# A nanobody against ribosomal protein bS6

The target is small ribosomal subunit protein bS6 from Bdellovibrionales: MEWKMDKENNNYELVVIMHPETSEEDTKAFFKRVDSTLESQFKGKIESINTWGNRRLANPIKRIANGVYFHVLFSAQASSIIELERIMGIDDKVLRFMHTVLDKRVPLSKHLDQYHTTLQEVQASVEKRLAKRQTLRKNSF

The starting nanobody is: DVQLQASGGGSVQAGGSLRLSCVASQNLSNFPSFGWYRQVPGSQRERVALIAGEFPFSAGSVEGRFTISRDNAKNSIYLQMNNLKPEDSAVYYCRAGSDDVYWGQGTQVTVSS

Backbone model:
């Protein structure tokens, strides 16, 4: 259908924060819809989806203090962004979403490596902060 | 360079099952995604399944019947095909990669009515 528009795809990084009570079934259905939309309408493809897990939000959304973070790499025509924003904006299980156009000169495999490195660093930092809080509680007696 | 060896095709009657296998020459963790595609003569290849990170997807035409999976320990990607129909007859190809794309050699699936 949209063969005229497939001559130039962009690479995107997308972070989606889902409602913490979203079932596994609903999460899979959401990403199935995203994949189907990209493939059928925008000559696109999801390249990876990984979860950062349930995390405390820096700024609560609608009084929800936690969310399940998903990191997504995909390629698609630029016109896909408007449609994806529409889909995510009307889905009540999606708390927040952010996208970034990636530099095509940088391979997607390198972006994936950077994501895994960043995730490990964030997890280590959280563990250090939790250990420090426990020590401070113990010492406050 | 990556080598993909696809196997498991064959002839079955409608309603039957087949499991396709694709063995990679490199560690599967080096790739963000894998897919299975099929092609009938005179048509372009169509994607029937994708596994992106931890998330498997199936095309609408095979939803509920085909399941992609991966086993990193065996460097293998699988396509479980259940309740096969004559319209599923095609050459099936596995695909790996995102920056460079690698294809297996294809394996024929033939479903008789």
């Amino acid at each position: 259908m949209e063969w005229k528009m497939d001559k130039e795809n962009n690479n995107y990084e997308l972070v989606v924060i889902m409602h913490p009570e979203t079932s596994e079934e609903d999460t899979k259905a959401f990403f199935k819809r995203v994949d189907s939309t990209l493939e059928s309408q925008f000559k696109g493809k999801i390249e990876s989806i990984n979860t950062w897990g349930n995390r405390r939000l820096a700024n609560p959304i609608k009084r929800i203090a936690n969310g399940v973070y998903f990191h997504v790499l995909f390629s698609a025509q630029a016109s896909s962004i408007i449609e994806l924003e529409r889909i995510m904006g009307i889905d009540d299980k999606v708390l927040r979403f952010m996208h970034t156009v990636l530099d095509k000169r940088v391979p997607l495999s390198k972006h994936l490596d950077q994501y895994h490195t960043t995730l490990q660093e964030v997890q280590a930092s959280v563990e250090k902060r939790l250990a420090k809080r426990q020590t401070l509680r113990k010492n406050s007696f | 360079d990556v080598q993909l060896q696809a196997s498991g095709g064959g002839s079955v009657q409608a309603g039957g099952s087949l499991r396709l296998s694709c063995v990679a020459s490199q560690n599967l963790s080096n790739f963000p995604s894998f897919g299975w595609y099929r092609q009938v003569p005179g048509s372009q290849r169509e994607r029937v399944a994708l596994i992106a990170g931890e998330f498997p997807f199936s095309a609408g035409s095979v939803e509920g019947r085909f399941t992609i999976s991966r086993d990193n320990a065996k460097n293998s990607i699988y396509l479980q095909m259940n309740n096969l129909k004559p319209e599923d007859s095609a050459v099936y190809y596995c695909r790996a990669g995102s920056d460079d794309v690698y294809w297996g050699q294809g394996t024929q699936v033939t479903v008789s009515s």

Numbering runs sequentially along each chain, without an antibody scheme. All structures here are modeled, and every effect on binding is a prediction, not a measurement.

The site spans a helix bearing Thr27, Phe31, Lys32 and Asp35, strand residues Lys45 to Thr51 and Phe70, and a helical patch around Leu108 and Leu112. At the outset, the nanobody's CDR2 phenylalanines lie against the first helix and the strands, while CDR1 and CDR3 reach the leucine patch. Its framework Arg47 forms a salt bridge with target Asp35. Each design is compared with the incumbent, the best so far.

## F55M+G97A

Binder Phe55 rests against target Thr27 and Phe70, while Gly97 in CDR3 grazes target Glu47. The pair is expected to reduce affinity, and no reliable pose emerges. Flexible methionine may be a poor replacement for a flat ring, though alanine could also be responsible.

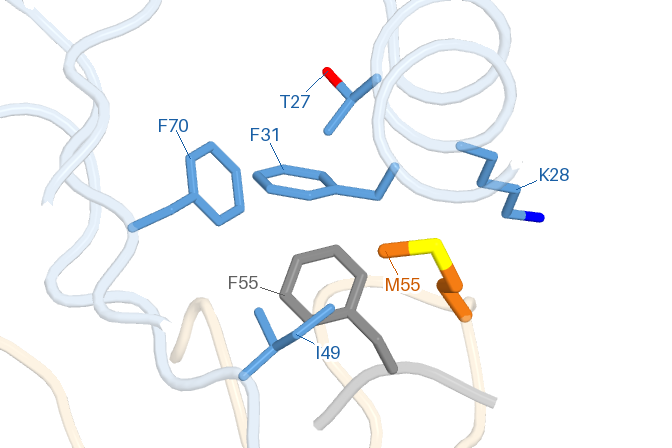
F55M beside target Thr27, Phe31 and Phe70, with the old side chain gray, the new one orange and target residues blue. Throughout, dashed lines are the polar contacts of just the one model drawn; only those that persist from model to model count as bonds in the text.

## F55Q

The same ring is now replaced alone. This design underperforms in silico and cannot be placed with confidence. A polar amide probably compensates poorly for lost aromatic packing against target Phe70.

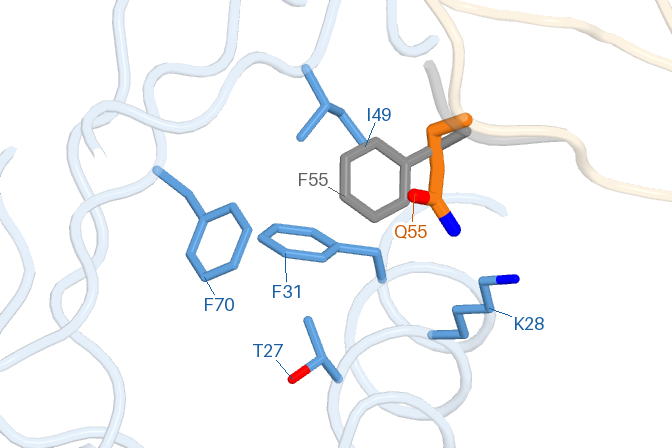
F55Q with target Thr27, Phe31, Ile49 and Phe70.

## G53Q+F57D+A59V

In CDR2, Phe57 contacts target Phe31, Lys32 and Ile49. Gly53 brushes target Ile49 and Asn50, and Ala59 brushes Lys32. Together the substitutions are predicted to diminish binding, leaving the pose uncertain. Aspartate would bring charge to a partly nonpolar surface near target Asp35, but its effect is not isolated.

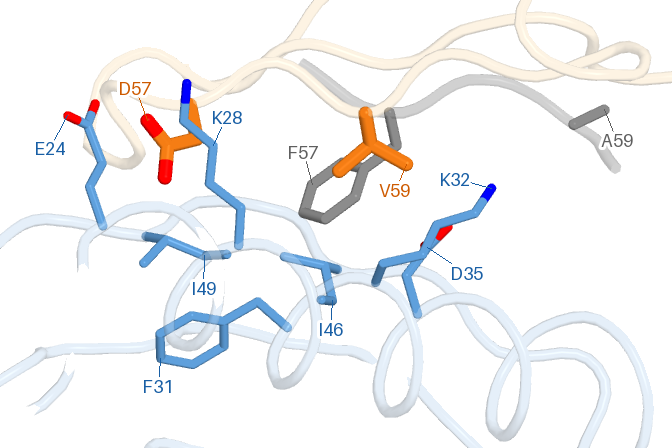
F57D and A59V with target Phe31, Lys32, Asp35 and Ile49.

## E54Q+F57L+G97L

Binder Glu54 has no consistent partner, Phe57 lies against target Phe31, Lys32 and Ile49, and Gly97 skims Glu47. The design is expected to be a stronger binder and becomes the incumbent.

Leu57 settles against target Asp35 and Ile46, and Leu97 reaches Glu47, Ser109 and Leu112, while Gln54 remains unpartnered. Binder Ser33 gains a hydrogen bond to the backbone of target Glu47, although binder Asp99 loses its contact with Pro107 and its bonds to the Leu108 and Ser109 backbone. Leucine may fill space that glycine left empty, but the three substitutions share the credit.

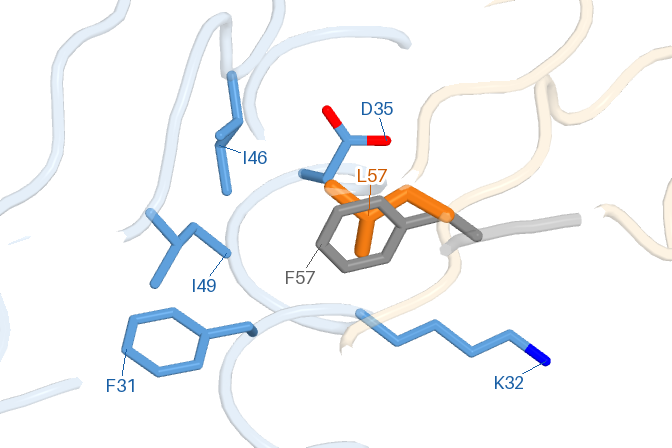
F57L with target Phe31, Lys32, Asp35 and Ile46.

## F55T+R95P

In the new incumbent, Phe55 nestles among target Thr27, Lys28, Phe31, Ile49 and Phe70, and Arg95 in CDR3 forms a salt bridge with target Glu47. Replacing both is expected to hurt badly, and no dependable pose remains. Threonine is probably too small for the pocket, and proline cannot supply the charge.

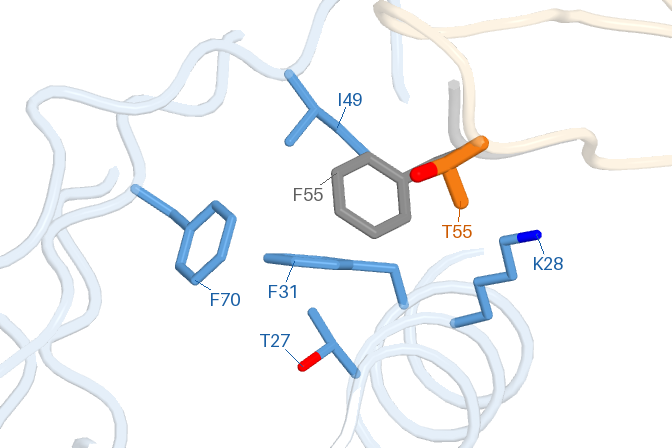
F55T with target Lys28, Phe31, Ile49 and Phe70.

## A52V

Binder Ala52 sits against target Ser48 and Ile49. Valine here is expected to reduce affinity. The nanobody adopts a different pose, with Val52 against target Trp52 and Val122, suggesting that the original fit leaves little room for a branched side chain.

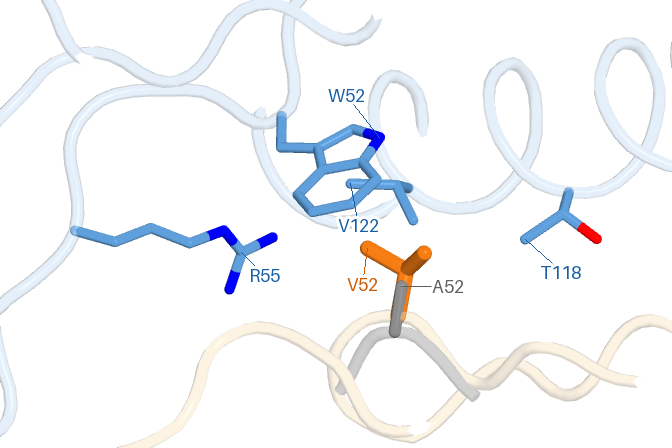
A52V with target Trp52, Arg55, Thr118 and Val122.

## F55Y+L57I+R95G

Binder Phe55 occupies its pocket, Leu57 meets target Asp35 and Ile46, and Arg95 pairs with Glu47. This design is expected to be a much weaker binder, with no trustworthy placement. The first two substitutions look conservative, yet a hydroxyl or a relocated branch can disturb close packing. Losing the salt bridge might also suffice.

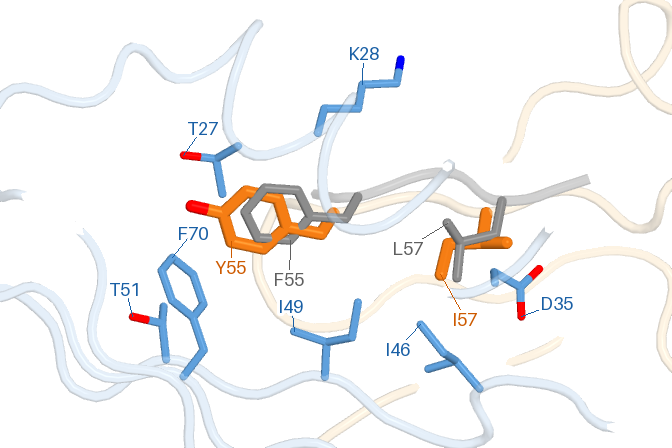
F55Y and L57I with target Thr27, Asp35, Ile46 and Phe70.

## A59K+L97V

Binder Ala59 lies at the fringe near target Glu39, while Leu97 contacts Glu47, Ser109 and Leu112. The pair underperforms severely in silico and yields no convincing complex. Valine may lack leucine's reach, and any attraction between lysine and Glu39 does not rescue the design.

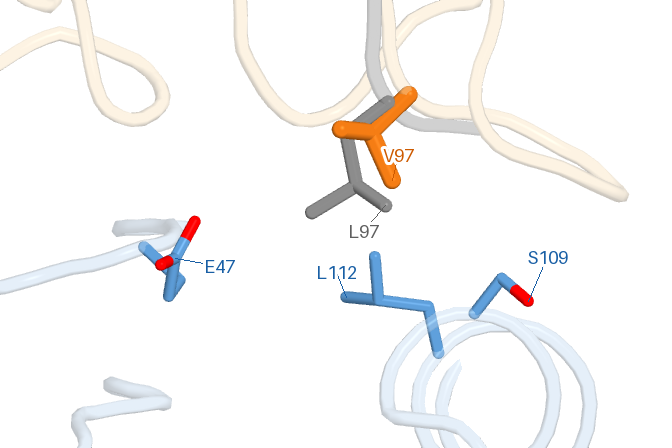
L97V with target Glu47, Ser109 and Leu112.

## P56D+S58Y

Both CDR2 positions are peripheral: Pro56 skims target Lys28, and Ser58 skims Asp35 and Glu39. The substitutions are predicted to boost binding and are carried forward.

Asp56 finds no lasting partner, and Tyr58 stays marginal. Elsewhere, binder Tyr37 gains a hydrogen bond to target Glu47 and Arg95 gains one to its backbone, while binder Pro32 loosens from Leu112. The benefit may be indirect, since the new side chains' own contacts do not explain it.

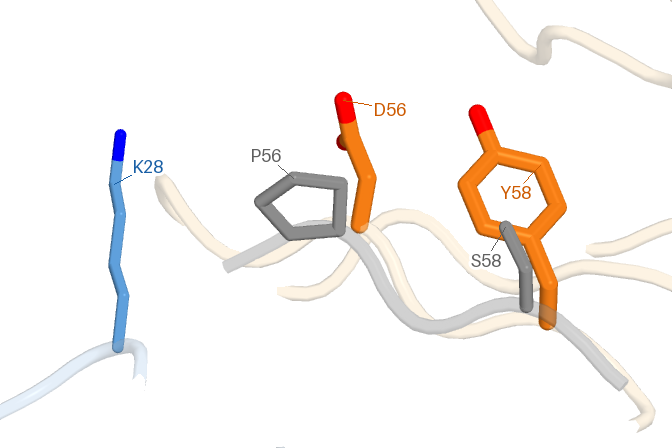
S58Y and P56D with target Lys28.

## F55P

Phe55 is still enclosed by target Thr27, Lys28, Phe31, Ile49 and Phe70. Proline is predicted to diminish binding sharply, and the pose becomes unreliable. It removes the aromatic surface and constrains the backbone, either of which could unseat CDR2.

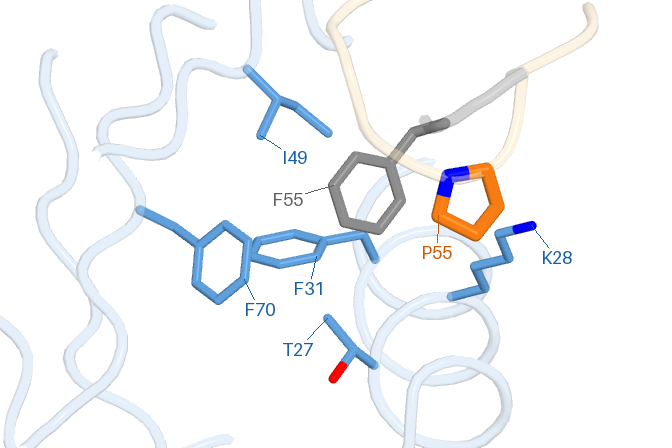
F55P with target Thr27, Phe31, Ile49 and Phe70.

## P32L

Pro32 in CDR1 makes only glancing contact with target Ile49, Asn50 and Leu112. The leucine design outperforms the incumbent in silico and replaces it.

Leu32 presses against target Leu112, probably because its longer nonpolar side chain spans the gap. Binder Ser33 adds packing with target Ser48, and Leu57 with Lys32, while Leu97 leaves Ser109.

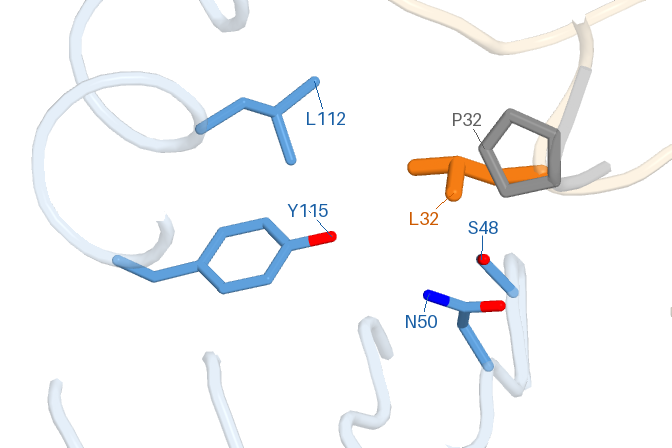
P32L with target Ser48, Asn50, Leu112 and Tyr115.

## L50R+Y58N+L97W

Binder Leu50 lies against target Ile46 and Glu47, Tyr58 brushes Asp35 and Glu39, and Leu97 now contacts Leu108. The combination is expected to reduce affinity greatly.

The pose shifts. Arg50 forms a salt bridge with target Asp35 and a hydrogen bond to the Ile46 backbone, but binder Arg47 trades Asp35 for Glu39, and Ser33 loses its hold on the strand. Asn58 only grazes target Lys32, and Trp97 only grazes Glu47 and Leu108. The new polar contacts may simply displace existing ones while packing deteriorates.

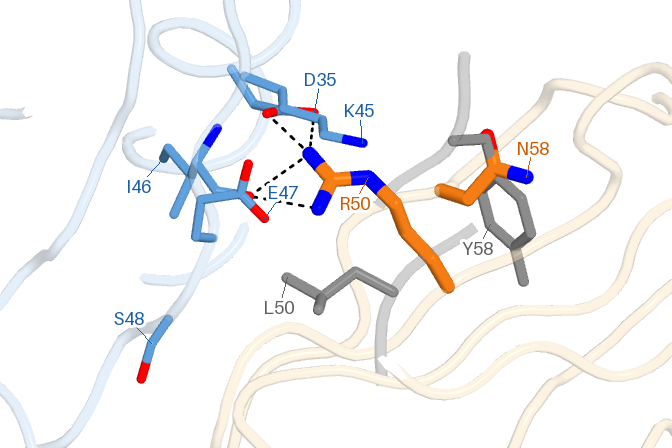
L50R and Y58N with target Asp35, Ile46 and Glu47.

## L50T

Leu50, against target Ile46 and Glu47, now changes alone. Threonine is expected to enhance affinity, making this design the incumbent.

Thr50 keeps only light contact with Ile46, and the pose shifts. Binder Leu32 gains target Ser48 and Leu108. Ser33 exchanges its bond to the Glu47 backbone for one to the side chain and leaves Ser48, while binder Arg47 leaves Lys45. A smaller residue may let the nanobody settle more favorably along the strand.

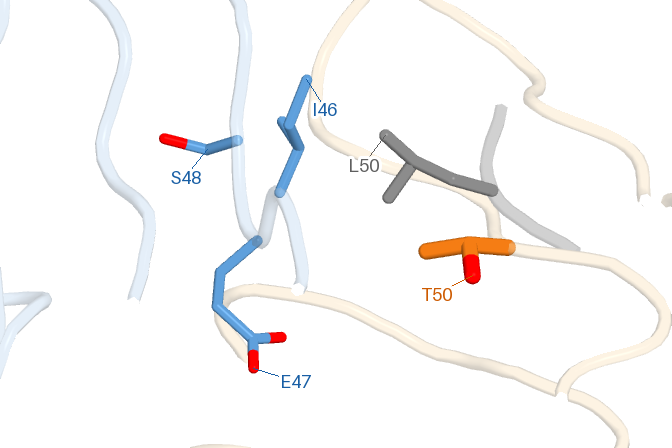
L50T with target Ile46, Glu47 and Ser48.

## G53E+L57P

Binder Gly53 skirts the target strand from Glu47 to Asn50, and Leu57 contacts Asp35 and Ile46. The pair is expected to hurt considerably, and no credible pose is found. Glutamate could crowd the strand or repel Glu47, while proline could distort the loop; the effects cannot be separated.

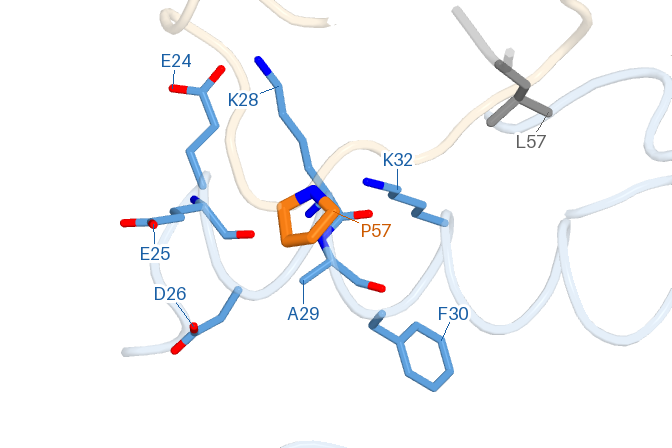
L57P with target Glu24, Glu25, Lys28 and Lys32.

## R95F

Binder Arg95 supplies a salt bridge to target Glu47. With phenylalanine, the design is expected to be a far weaker binder. Phe95 makes no persistent contact, and binder Ala52 loses Glu47, although Gln54 gains target Thr51. This isolated substitution suggests that the charge pair is central to recognition.

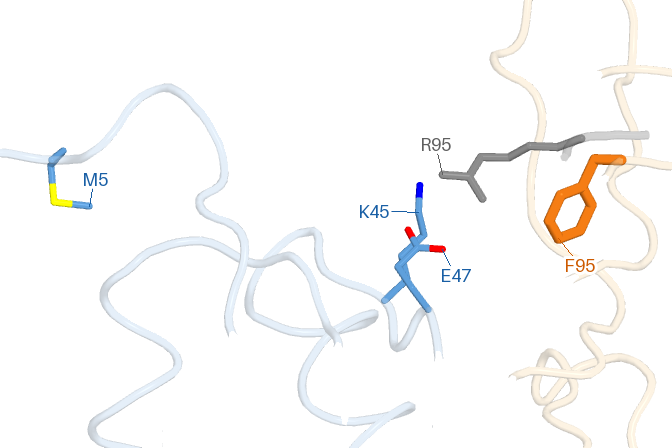
R95F with target Met5, Lys45 and Glu47.

## What the target asks of a binder

The best design carries P32L+L50T+E54Q+P56D+F57L+S58Y+G97L. It has a confidently modeled interface and is expected to be a much stronger binder than the start.

Its sequence is: DVQLQASGGGSVQAGGSLRLSCVASQNLSNFLSFGWYRQVPGSQRERVATIAGQFDLYAGSVEGRFTISRDNAKNSIYLQMNNLKPEDSAVYYCRALSDDVYWGQGTQVTVSS

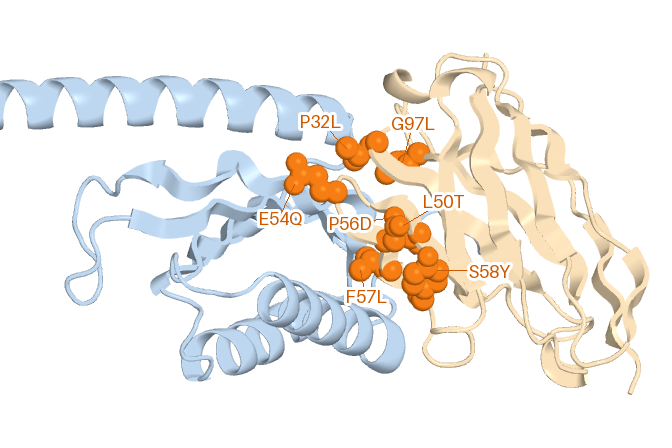
The whole final complex, with the target pale blue, the binder pale orange and side chains that differ from the start as orange spheres.

The predictions favor phenylalanine at binder position 55, in the pocket bounded by target Phe31, Ile49 and Phe70. Every design replacing it fares worse, although only glutamine and proline are tested alone. Leucine suits binder position 32, against target Ser48, Leu73 and Leu108. The leucines at 57 and 97 also add packing, though neither is tested alone.

Charge complementarity surrounds this packing. Target Glu47 pairs with binder Arg95 and accepts a hydrogen bond from Ser33. In the framework, binder Arg47 pairs with target Asp35 and Glu39, and binder Glu63 with target Lys32.

Along the strand, the models favor compact residues: Thr50, Ala52 and, less certainly, Gly53. Binder Ala52 and Gln54 form backbone hydrogen bonds with target Ile49, a close approach that added bulk could obstruct. The predictions argue against enlarging position 52, removing the ring at 55 or giving up the positive charge at 95.